The target was a MoaD/ThiS family protein from a Spirochaetota bacterium.

Target sequence: MQDLIKVYIELCGLSGYFSGETRISIRVSRNLASAVQEIRDLLQEKQIKTPYIMYVNDIFVQKISLDEGCTVSKGDVFKIMPVFSGG

Starting nanobody, numbered sequentially along the chain: QVQLQESGGGSVQAGGSLTLSCAASGYTDSIVVTGWFRQAPGKENEGVAAIIFDLGITTYADSVKGRFTISRDNAKDTVYLRMNSLKPEDTAIYYCASIGPELRSGKLYKYWGQGTQVTVSS

Predicted structure:
Amino acid sequence: MQDLIKVYIELCGLSGYFSGETRISIRVSRNLASAVQEIRDLLQEKQIKTPYIMYVNDIFVQKISLDEGCTVSKGDVFKIMPVFSGG
Amino acid sequence: QVQLQESGGGSVQAGGSLTLSCAASGYTDSIVVTGWFRQAPGKENEGVAAIIFDLGITTYADSVKGRFTISRDNAKDTVYLRMNSLKPEDTAIYYCASIGPELRSGKLYKYWGQGTQVTVSS
Repeated sequence: MQDLIKVYIELCGLSGYFSGETRISIRVSRNLASAVQEIRDLLQEKQIKTPYIMYVNDIFVQKISLDEGCTVSKGDVFKIMPVFSGG
Repeated sequence: QVQLQESGGGSVQAGGSLTLSCAASGYTDSIVVTGWFRQAPGKENEGVAAIIFDLGITTYADSVKGRFTISRDNAKDTVYLRMNSLKPEDTAIYYCASIGPELRSGKLYKYWGQGTQVTVSS
């Protein structure tokens, strides 16, 4: 039985791909590494081609251990930051 | 604390090449992205190239794509910008800047070097 967790994606400069919304909610796997990949897949499905980095609750995702011990909490915020935003 | 120091700037004829270096010191393991920016006289700062460390992903401004290459040497805590086929419009002060692991105050690039001048004459 797979538990899906409601989280938010903050779309910094990318709201045009999501009908103008700057924050959307989705349901993702409890495993953090899986959730990160599910979000990356969603962004790829929306054809977002600009390079971005991802923060989970304001921490860069690659500095968080993505092993099986790391989990997603309800209401976690995944910020998607284009590398050259504002430039 | 991270300190960044650019080097390798100078004067070159159009069509020439230069390689800029961005040496990092201090808590360099905290760096997650390093990018190059440039500012020409009377113009706003613009992004030129960036490399995301753990992913190895690189990106370039359209104006330099195909001519500039960003790379990283982890052993030396140094990021390079190899600039080929230089044009007079590439004349600018070039800055390296880095992103840390925590997003504070909404600002992405927290650490900045002092800048190095690149001058391309026709």

Every structure and binding outcome below is a computed prediction, with no experimental measurement behind it.

## Round 1: positions 52 and 109

The binder was altered by Ile52Asp+Tyr109Leu, and its predicted grip on the target was greatly loosened. In the parent, Ile52 of CDR2 rested against target Ile53 and Val83, while Tyr109 of CDR3 hydrogen-bonded to the backbone of that same valine. The variant could not be placed reliably. Burying a charge and removing a hydrogen-bonding group were both plausible costs, but the pair could not separate them. The parent was kept.

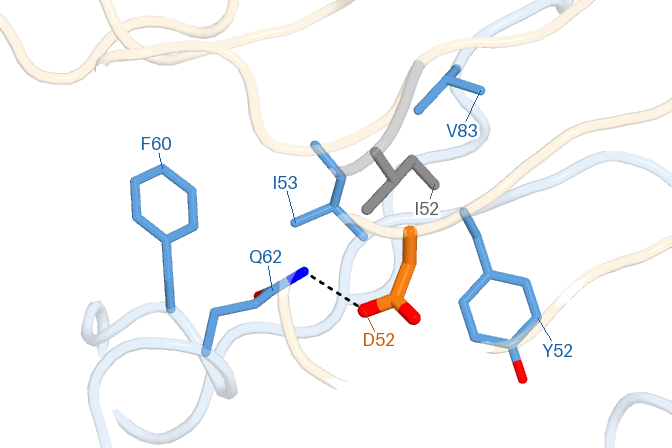
Ile52Asp near target Ile53 and Val83, with the old side chain gray, the new one orange and target residues blue. Dashes in these pictures mark polar contacts in a single prediction; the text goes by what most predictions agree on, which may be fewer bonds.

## Round 2: positions 52 and 101

According to the prediction, Ile52Leu+Pro101Leu made the binder about as good at holding the target as before. Leu52 still touched target Ile53 but no longer Val83. In CDR3, Leu101 preserved proline's backbone hydrogen bond with target Phe60 and its contact with Lys63, and also leaned on Phe60. Binder Asp29 lost its hydrogen bond to the Lys63 backbone. Gains and losses may have cancelled, and neither mutation was retained.

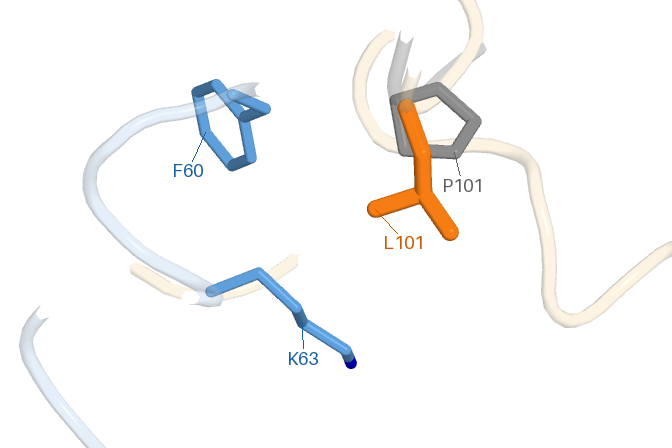
Pro101Leu beside target Phe60 and Lys63.

## Round 3: position 50

Ala50Trp amounted to a downgrade in predicted binding. The binder's small CDR2 alanine had sat against target Phe84, and with tryptophan no dependable binding mode emerged. Two aromatic rings can pack well together, but here there was probably too little room for the second. Alanine stayed.

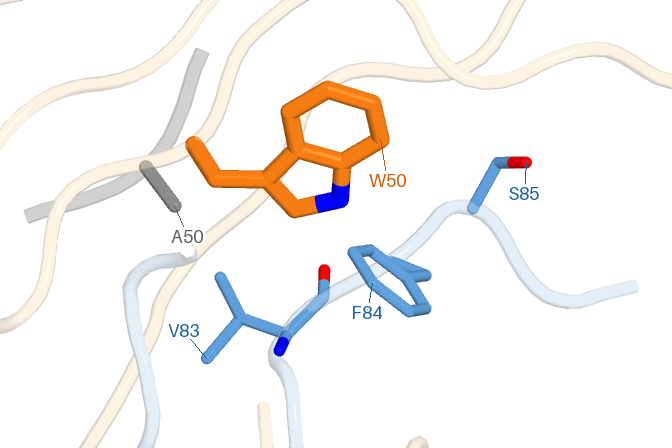
Ala50Trp next to target Val83, Phe84 and Ser85.

## Round 4: position 101

With Pro101Asp in place, the target was expected to be held more tightly. Aspartate made the same contacts as proline: a backbone hydrogen bond with target Phe60 and packing against Lys63. A negative charge near lysine was chemically reasonable, but no salt bridge appeared in this model, so the contacts left the gain unexplained. This variant became the parent.

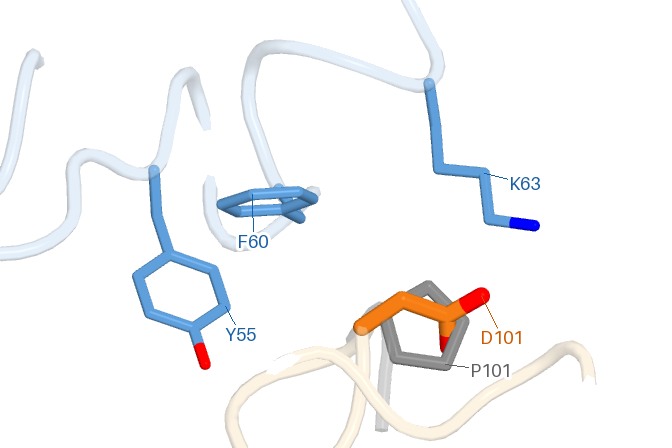
Pro101Asp among target Tyr55, Phe60 and Lys63.

## Round 5: positions 32 and 58

The binder received Val32Pro+Thr58Met, and its computed grip stayed much as it was. In CDR1, proline took over valine's contact with target Phe60, while CDR2 position 58 had no lasting contact before or after. Binder Asp29 traded its hydrogen bond to the target Lys63 backbone for a salt bridge with that residue. Binder Ile99 shifted from target Ile53 to Phe60, and binder Ala50 reached target Val83. The reshuffle was not carried forward.

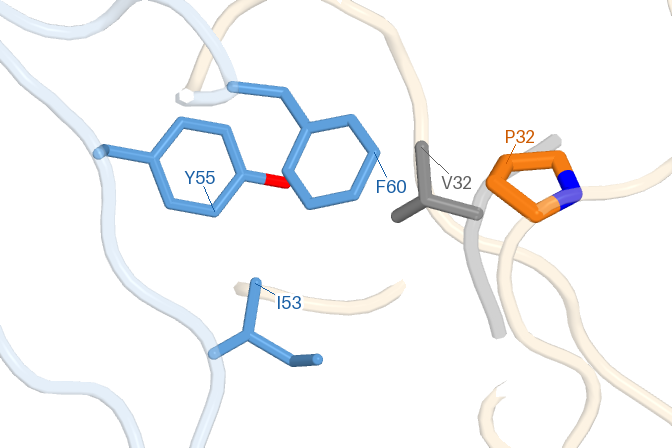
Val32Pro near target Ile53, Tyr55 and Phe60.

## Round 6: position 99

By the prediction, Ile99Phe made the binder far worse at holding the target. The CDR3 isoleucine had packed against Ile53 on a target strand, and the phenylalanine variant found no convincing placement. Both side chains are hydrophobic, which suggested a problem of shape: a broad, rigid ring may not fit where a branched chain did. Ile99 was kept.

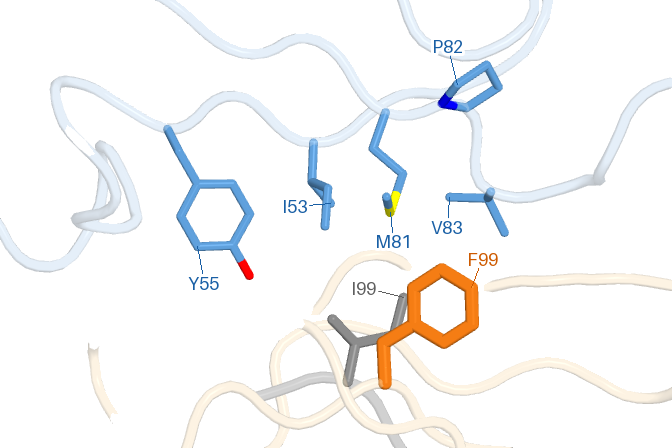
Ile99Phe facing target Ile53, Tyr55, Met81 and Val83.

## Round 7: positions 59 and 101

Thr59Ser+Asp101Val was best regarded as neutral for predicted binding. In CDR2, serine maintained threonine's contacts with target Pro51 and Phe84, and binder Phe37 newly touched that phenylalanine. Val101 kept the backbone bond with target Phe60 and the contact with Lys63. In this combination, a charge at binder position 101 appeared dispensable. The parent was unchanged.

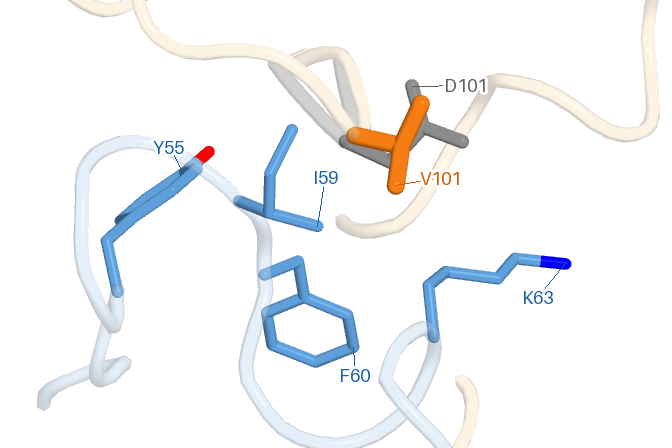
Asp101Val alongside target Ile59, Phe60 and Lys63.

## Round 8: position 52

Once Ile52Thr was introduced, the target was predicted to be held far more weakly. Isoleucine had covered target Ile53 and Val83, whereas the threonine variant had no trustworthy binding mode. Threonine branches like isoleucine but is shorter and polar. With leucine tolerated in round 2 and aspartate part of the loss in round 1, this site seemed to need a sizeable nonpolar side chain. Isoleucine remained.

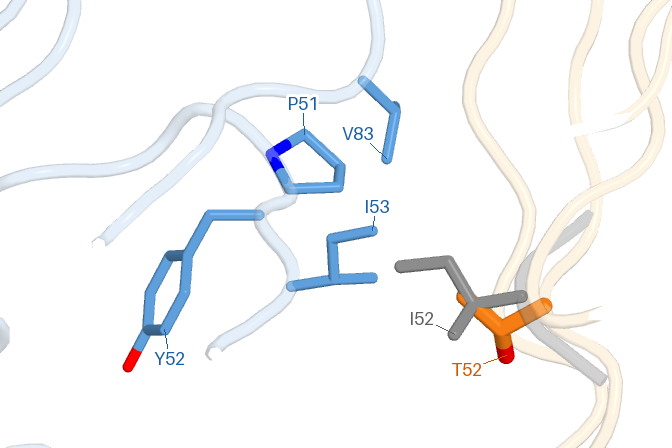
Ile52Thr laid onto the parent's pose, near target Pro51, Ile53 and Val83.

## Round 9: position 54

The binder was changed by Asp54Leu, which left its modelled grip essentially the same. The CDR2 aspartate had both touched and hydrogen-bonded to Gln62 on a target helix, and leucine kept only the packing. That hydrogen bond was perhaps worth little, as is common where water competes, or nonpolar contact made up for it. Leucine was not adopted.

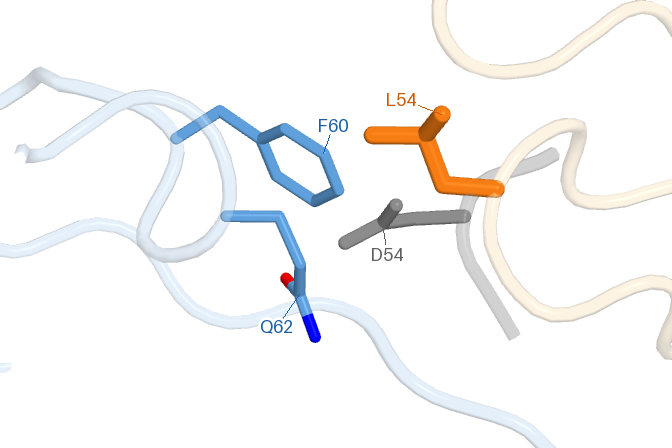
Asp54Leu beside target Phe60 and Gln62.

## Round 10: position 50

In the prediction, Ala50Arg left the binder much less able to hold the target. Alanine's contact with target Phe84 gave way to a complex that could not be modelled with confidence. Arginine and the earlier tryptophan differ chemically but share bulk, so crowding was the simplest reading of both results, with charge a possible further cost. The parent stood.

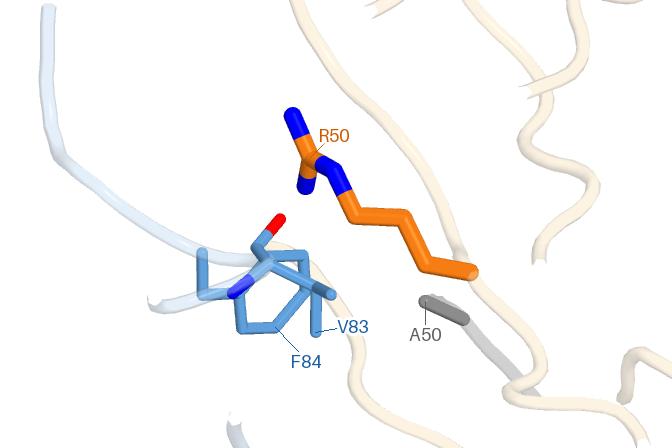
Ala50Arg next to target Val83 and Phe84.

## Round 11: positions 102 and 103

Glu102Arg+Leu103Phe counted as an upgrade to predicted binding. In CDR3, Arg102 lay against target Ile59, as glutamate had. Phe103 preserved leucine's contacts with target Tyr55, Asp58 and Met81, along with the backbone hydrogen bond to Asp58, and reached Lys79, which the parent's leucine did not. The ring may have filled this patch better, and the charge reversal may have suited the nearby target Asp58, but neither mutation was tested alone. Both entered the new parent.

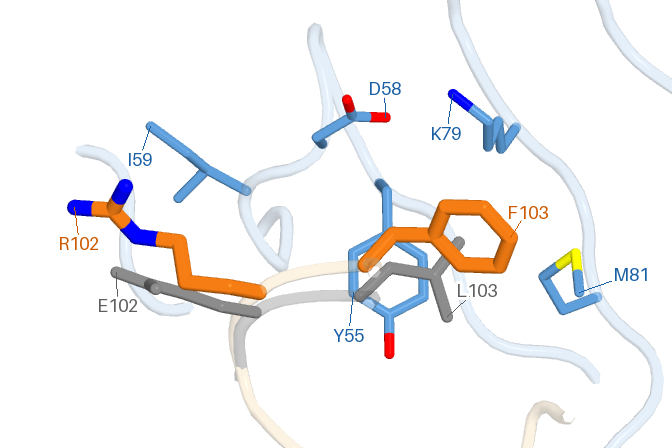
Glu102Arg+Leu103Phe with target Tyr55, Asp58, Ile59, Lys79 and Met81.

## Round 12: positions 32 and 54

With Val32Leu+Asp54Val, the target was expected to be held more weakly. Leu32 still met target Phe60 and Val54 still met target Gln62, but binder Asp29 lost its hydrogen bond to the target Lys63 backbone. A longer side chain at 32 might have nudged CDR1. However, that bond had also vanished in round 2 without a net cost, so the cause was uncertain. Both mutations were dropped.

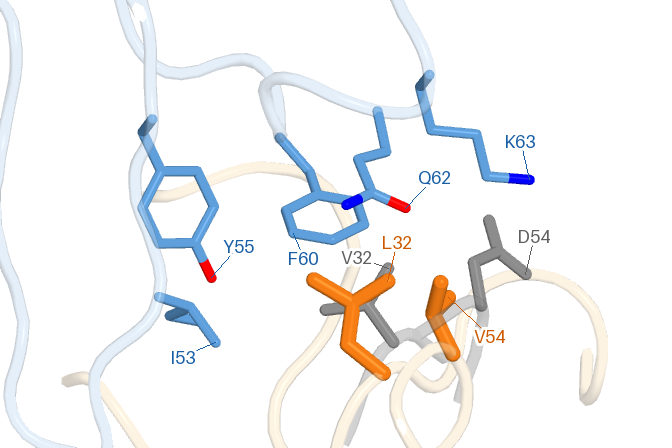
Val32Leu+Asp54Val near target Phe60, Gln62 and Lys63.

## Round 13: positions 54 and 101

The binder was given Asp54Thr+Asp101Tyr, and its predicted grip hardly changed. Thr54 touched target Gln62, as aspartate had. Tyr101 retained the backbone bond with target Phe60 and the packing on Lys63, and extended to Ile59. Main-chain bonding asks little of the side chain, which may explain why this position accepted such varied residues. The parent was retained.

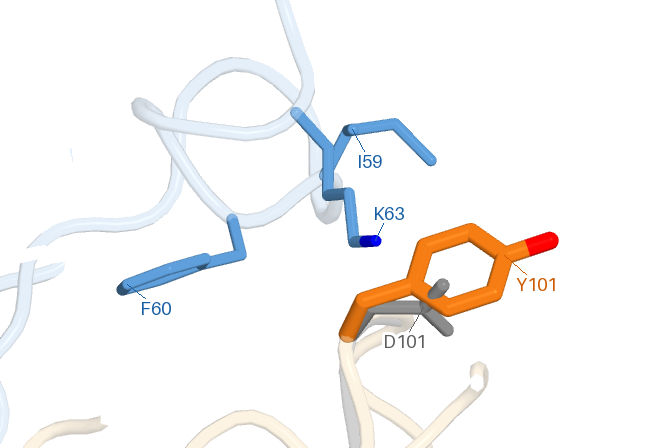
Asp101Tyr against target Ile59, Phe60 and Lys63.

## Round 14: position 55

According to the model, Leu55Tyr made the binder no better or worse at holding the target. Leucine and tyrosine at this CDR2 position both rested on target Gln62. The ring evidently had room, but its hydroxyl found no partner on the target. The parent kept leucine.

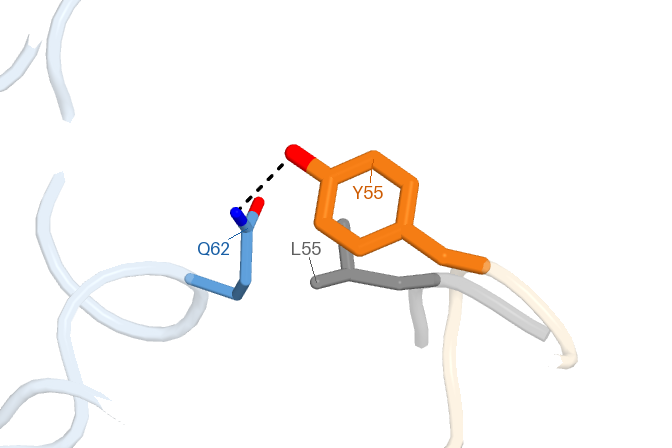
Leu55Tyr beside target Gln62.

## Round 15: positions 102 and 109

Arg102Leu+Tyr109Ile represented a large downgrade in predicted binding. Arg102 had touched target Ile59, while Tyr109 had packed against target Val83 and hydrogen-bonded to its backbone. No reliable complex was obtained for the variant. As in round 1, an aliphatic replacement for Tyr109 accompanied a steep loss. This cast suspicion on removing the tyrosine, although a second mutation was present each time. Neither change was kept.

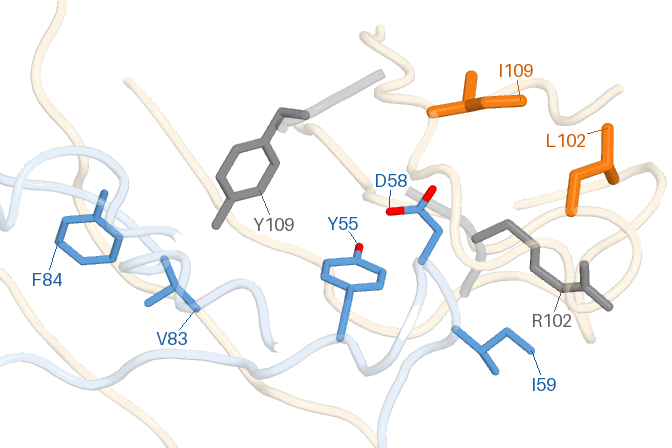
Arg102Leu+Tyr109Ile laid onto the parent's pose, near target Asp58, Ile59, Val83 and Phe84.

## Round 16: positions 54 and 55

When Asp54Phe+Leu55Tyr was introduced, the target was predicted to be held more tightly. Where aspartate had touched only target Gln62, Phe54 spread across Phe60, Gln62 and Lys63. Binder Tyr55 stayed on Gln62 and now hydrogen-bonded to target Arg40, and binder Asp101 gained a salt bridge with target Lys63.

Leu55Tyr alone had been neutral on this same parent, so the gain depended on Phe54, either by itself or together with the tyrosine. Its ring probably covered surface that leucine, valine and threonine had not reached, and may have helped position its neighbour. The double mutant became the parent.

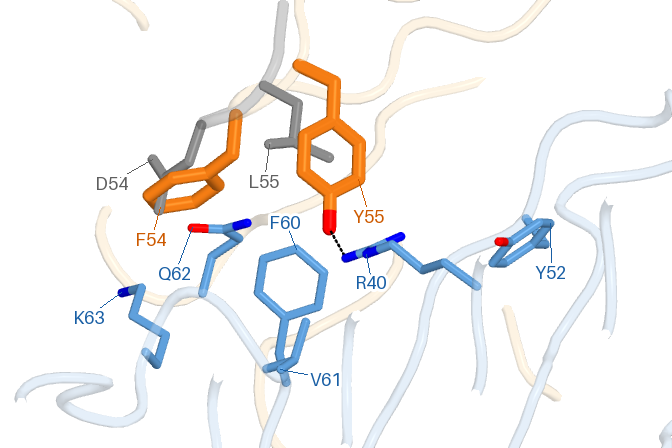
Asp54Phe+Leu55Tyr with target Arg40, Phe60, Gln62 and Lys63.

## Round 17: positions 59 and 101

The binder was modified by Thr59Leu+Asp101Trp, and its computed grip was loosened. Leu59 added target Val83 to threonine's contacts with Pro51 and Phe84. Trp101 kept the backbone bond with target Phe60, still touched Lys63 and reached Ile59, but gave up the salt bridge.

Binder Lys107, Leu108 and Tyr109 gained packing on target Gly87, Tyr55 and Val83, respectively. Meanwhile, binder Val33 and Ile52 lost touch with target Val83, and binder Asp29 lost its bond to the target Lys63 backbone. The larger side chains may have disturbed an established fit, though their separate effects were unknown. The parent was kept.

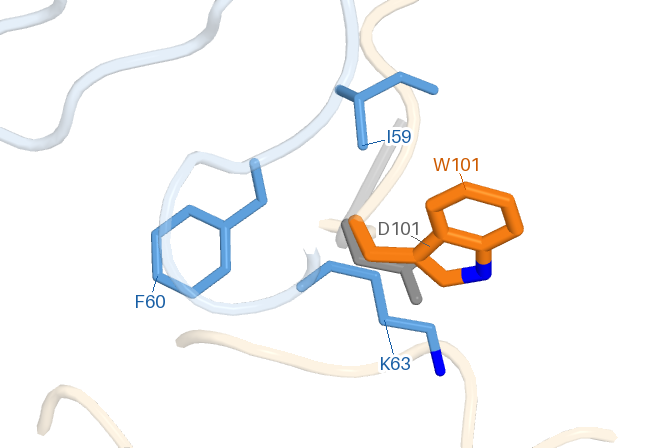
Asp101Trp near target Ile59, Phe60 and Lys63.

## The resulting design

The best design was the round 16 variant, carrying Asp54Phe+Leu55Tyr+Pro101Asp+Glu102Arg+Leu103Phe. It was predicted to bind far better than the starting nanobody, with moderate confidence in the modelled interface.

Final sequence: QVQLQESGGGSVQAGGSLTLSCAASGYTDSIVVTGWFRQAPGKENEGVAAIIFFYGITTYADSVKGRFTISRDNAKDTVYLRMNSLKPEDTAIYYCASIGDRFRSGKLYKYWGQGTQVTVSS

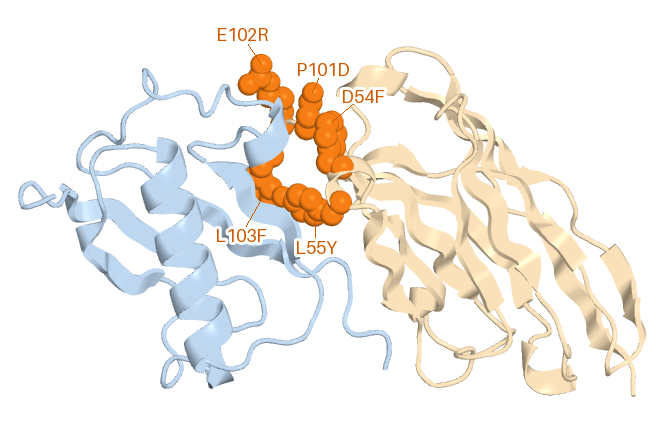
The whole final complex, with the target pale blue, the binder pale orange and side chains that differ from the start as orange spheres.

## What the target asked of a binder

The predictions favored a close fit over target Ile53, Val83 and Phe84: a small residue at binder position 50, branched nonpolar side chains at 52 and 99, and probably tyrosine at 109 to bond with the target backbone. They argued against bulk at 50, polarity at 52 and a phenyl ring at 99.

Away from that patch, they favored aromatic coverage. Binder Phe54, paired with Tyr55, spanned target Phe60 through Lys63 while the tyrosine reached Arg40. Binder Phe103, paired with Arg102, covered target Tyr55, Asp58, Lys79 and Met81. Binder residues 100, 101 and 103 also made backbone hydrogen bonds to target Tyr55, Phe60 and Asp58, respectively. Position 101 was permissive, though aspartate improved on proline and eventually paired with target Lys63. Enlarging 59 and 101 together was disfavored, as was Val32Leu+Asp54Val. Added bulk was predicted to help only where there seemed to be room for it without displacing existing contacts.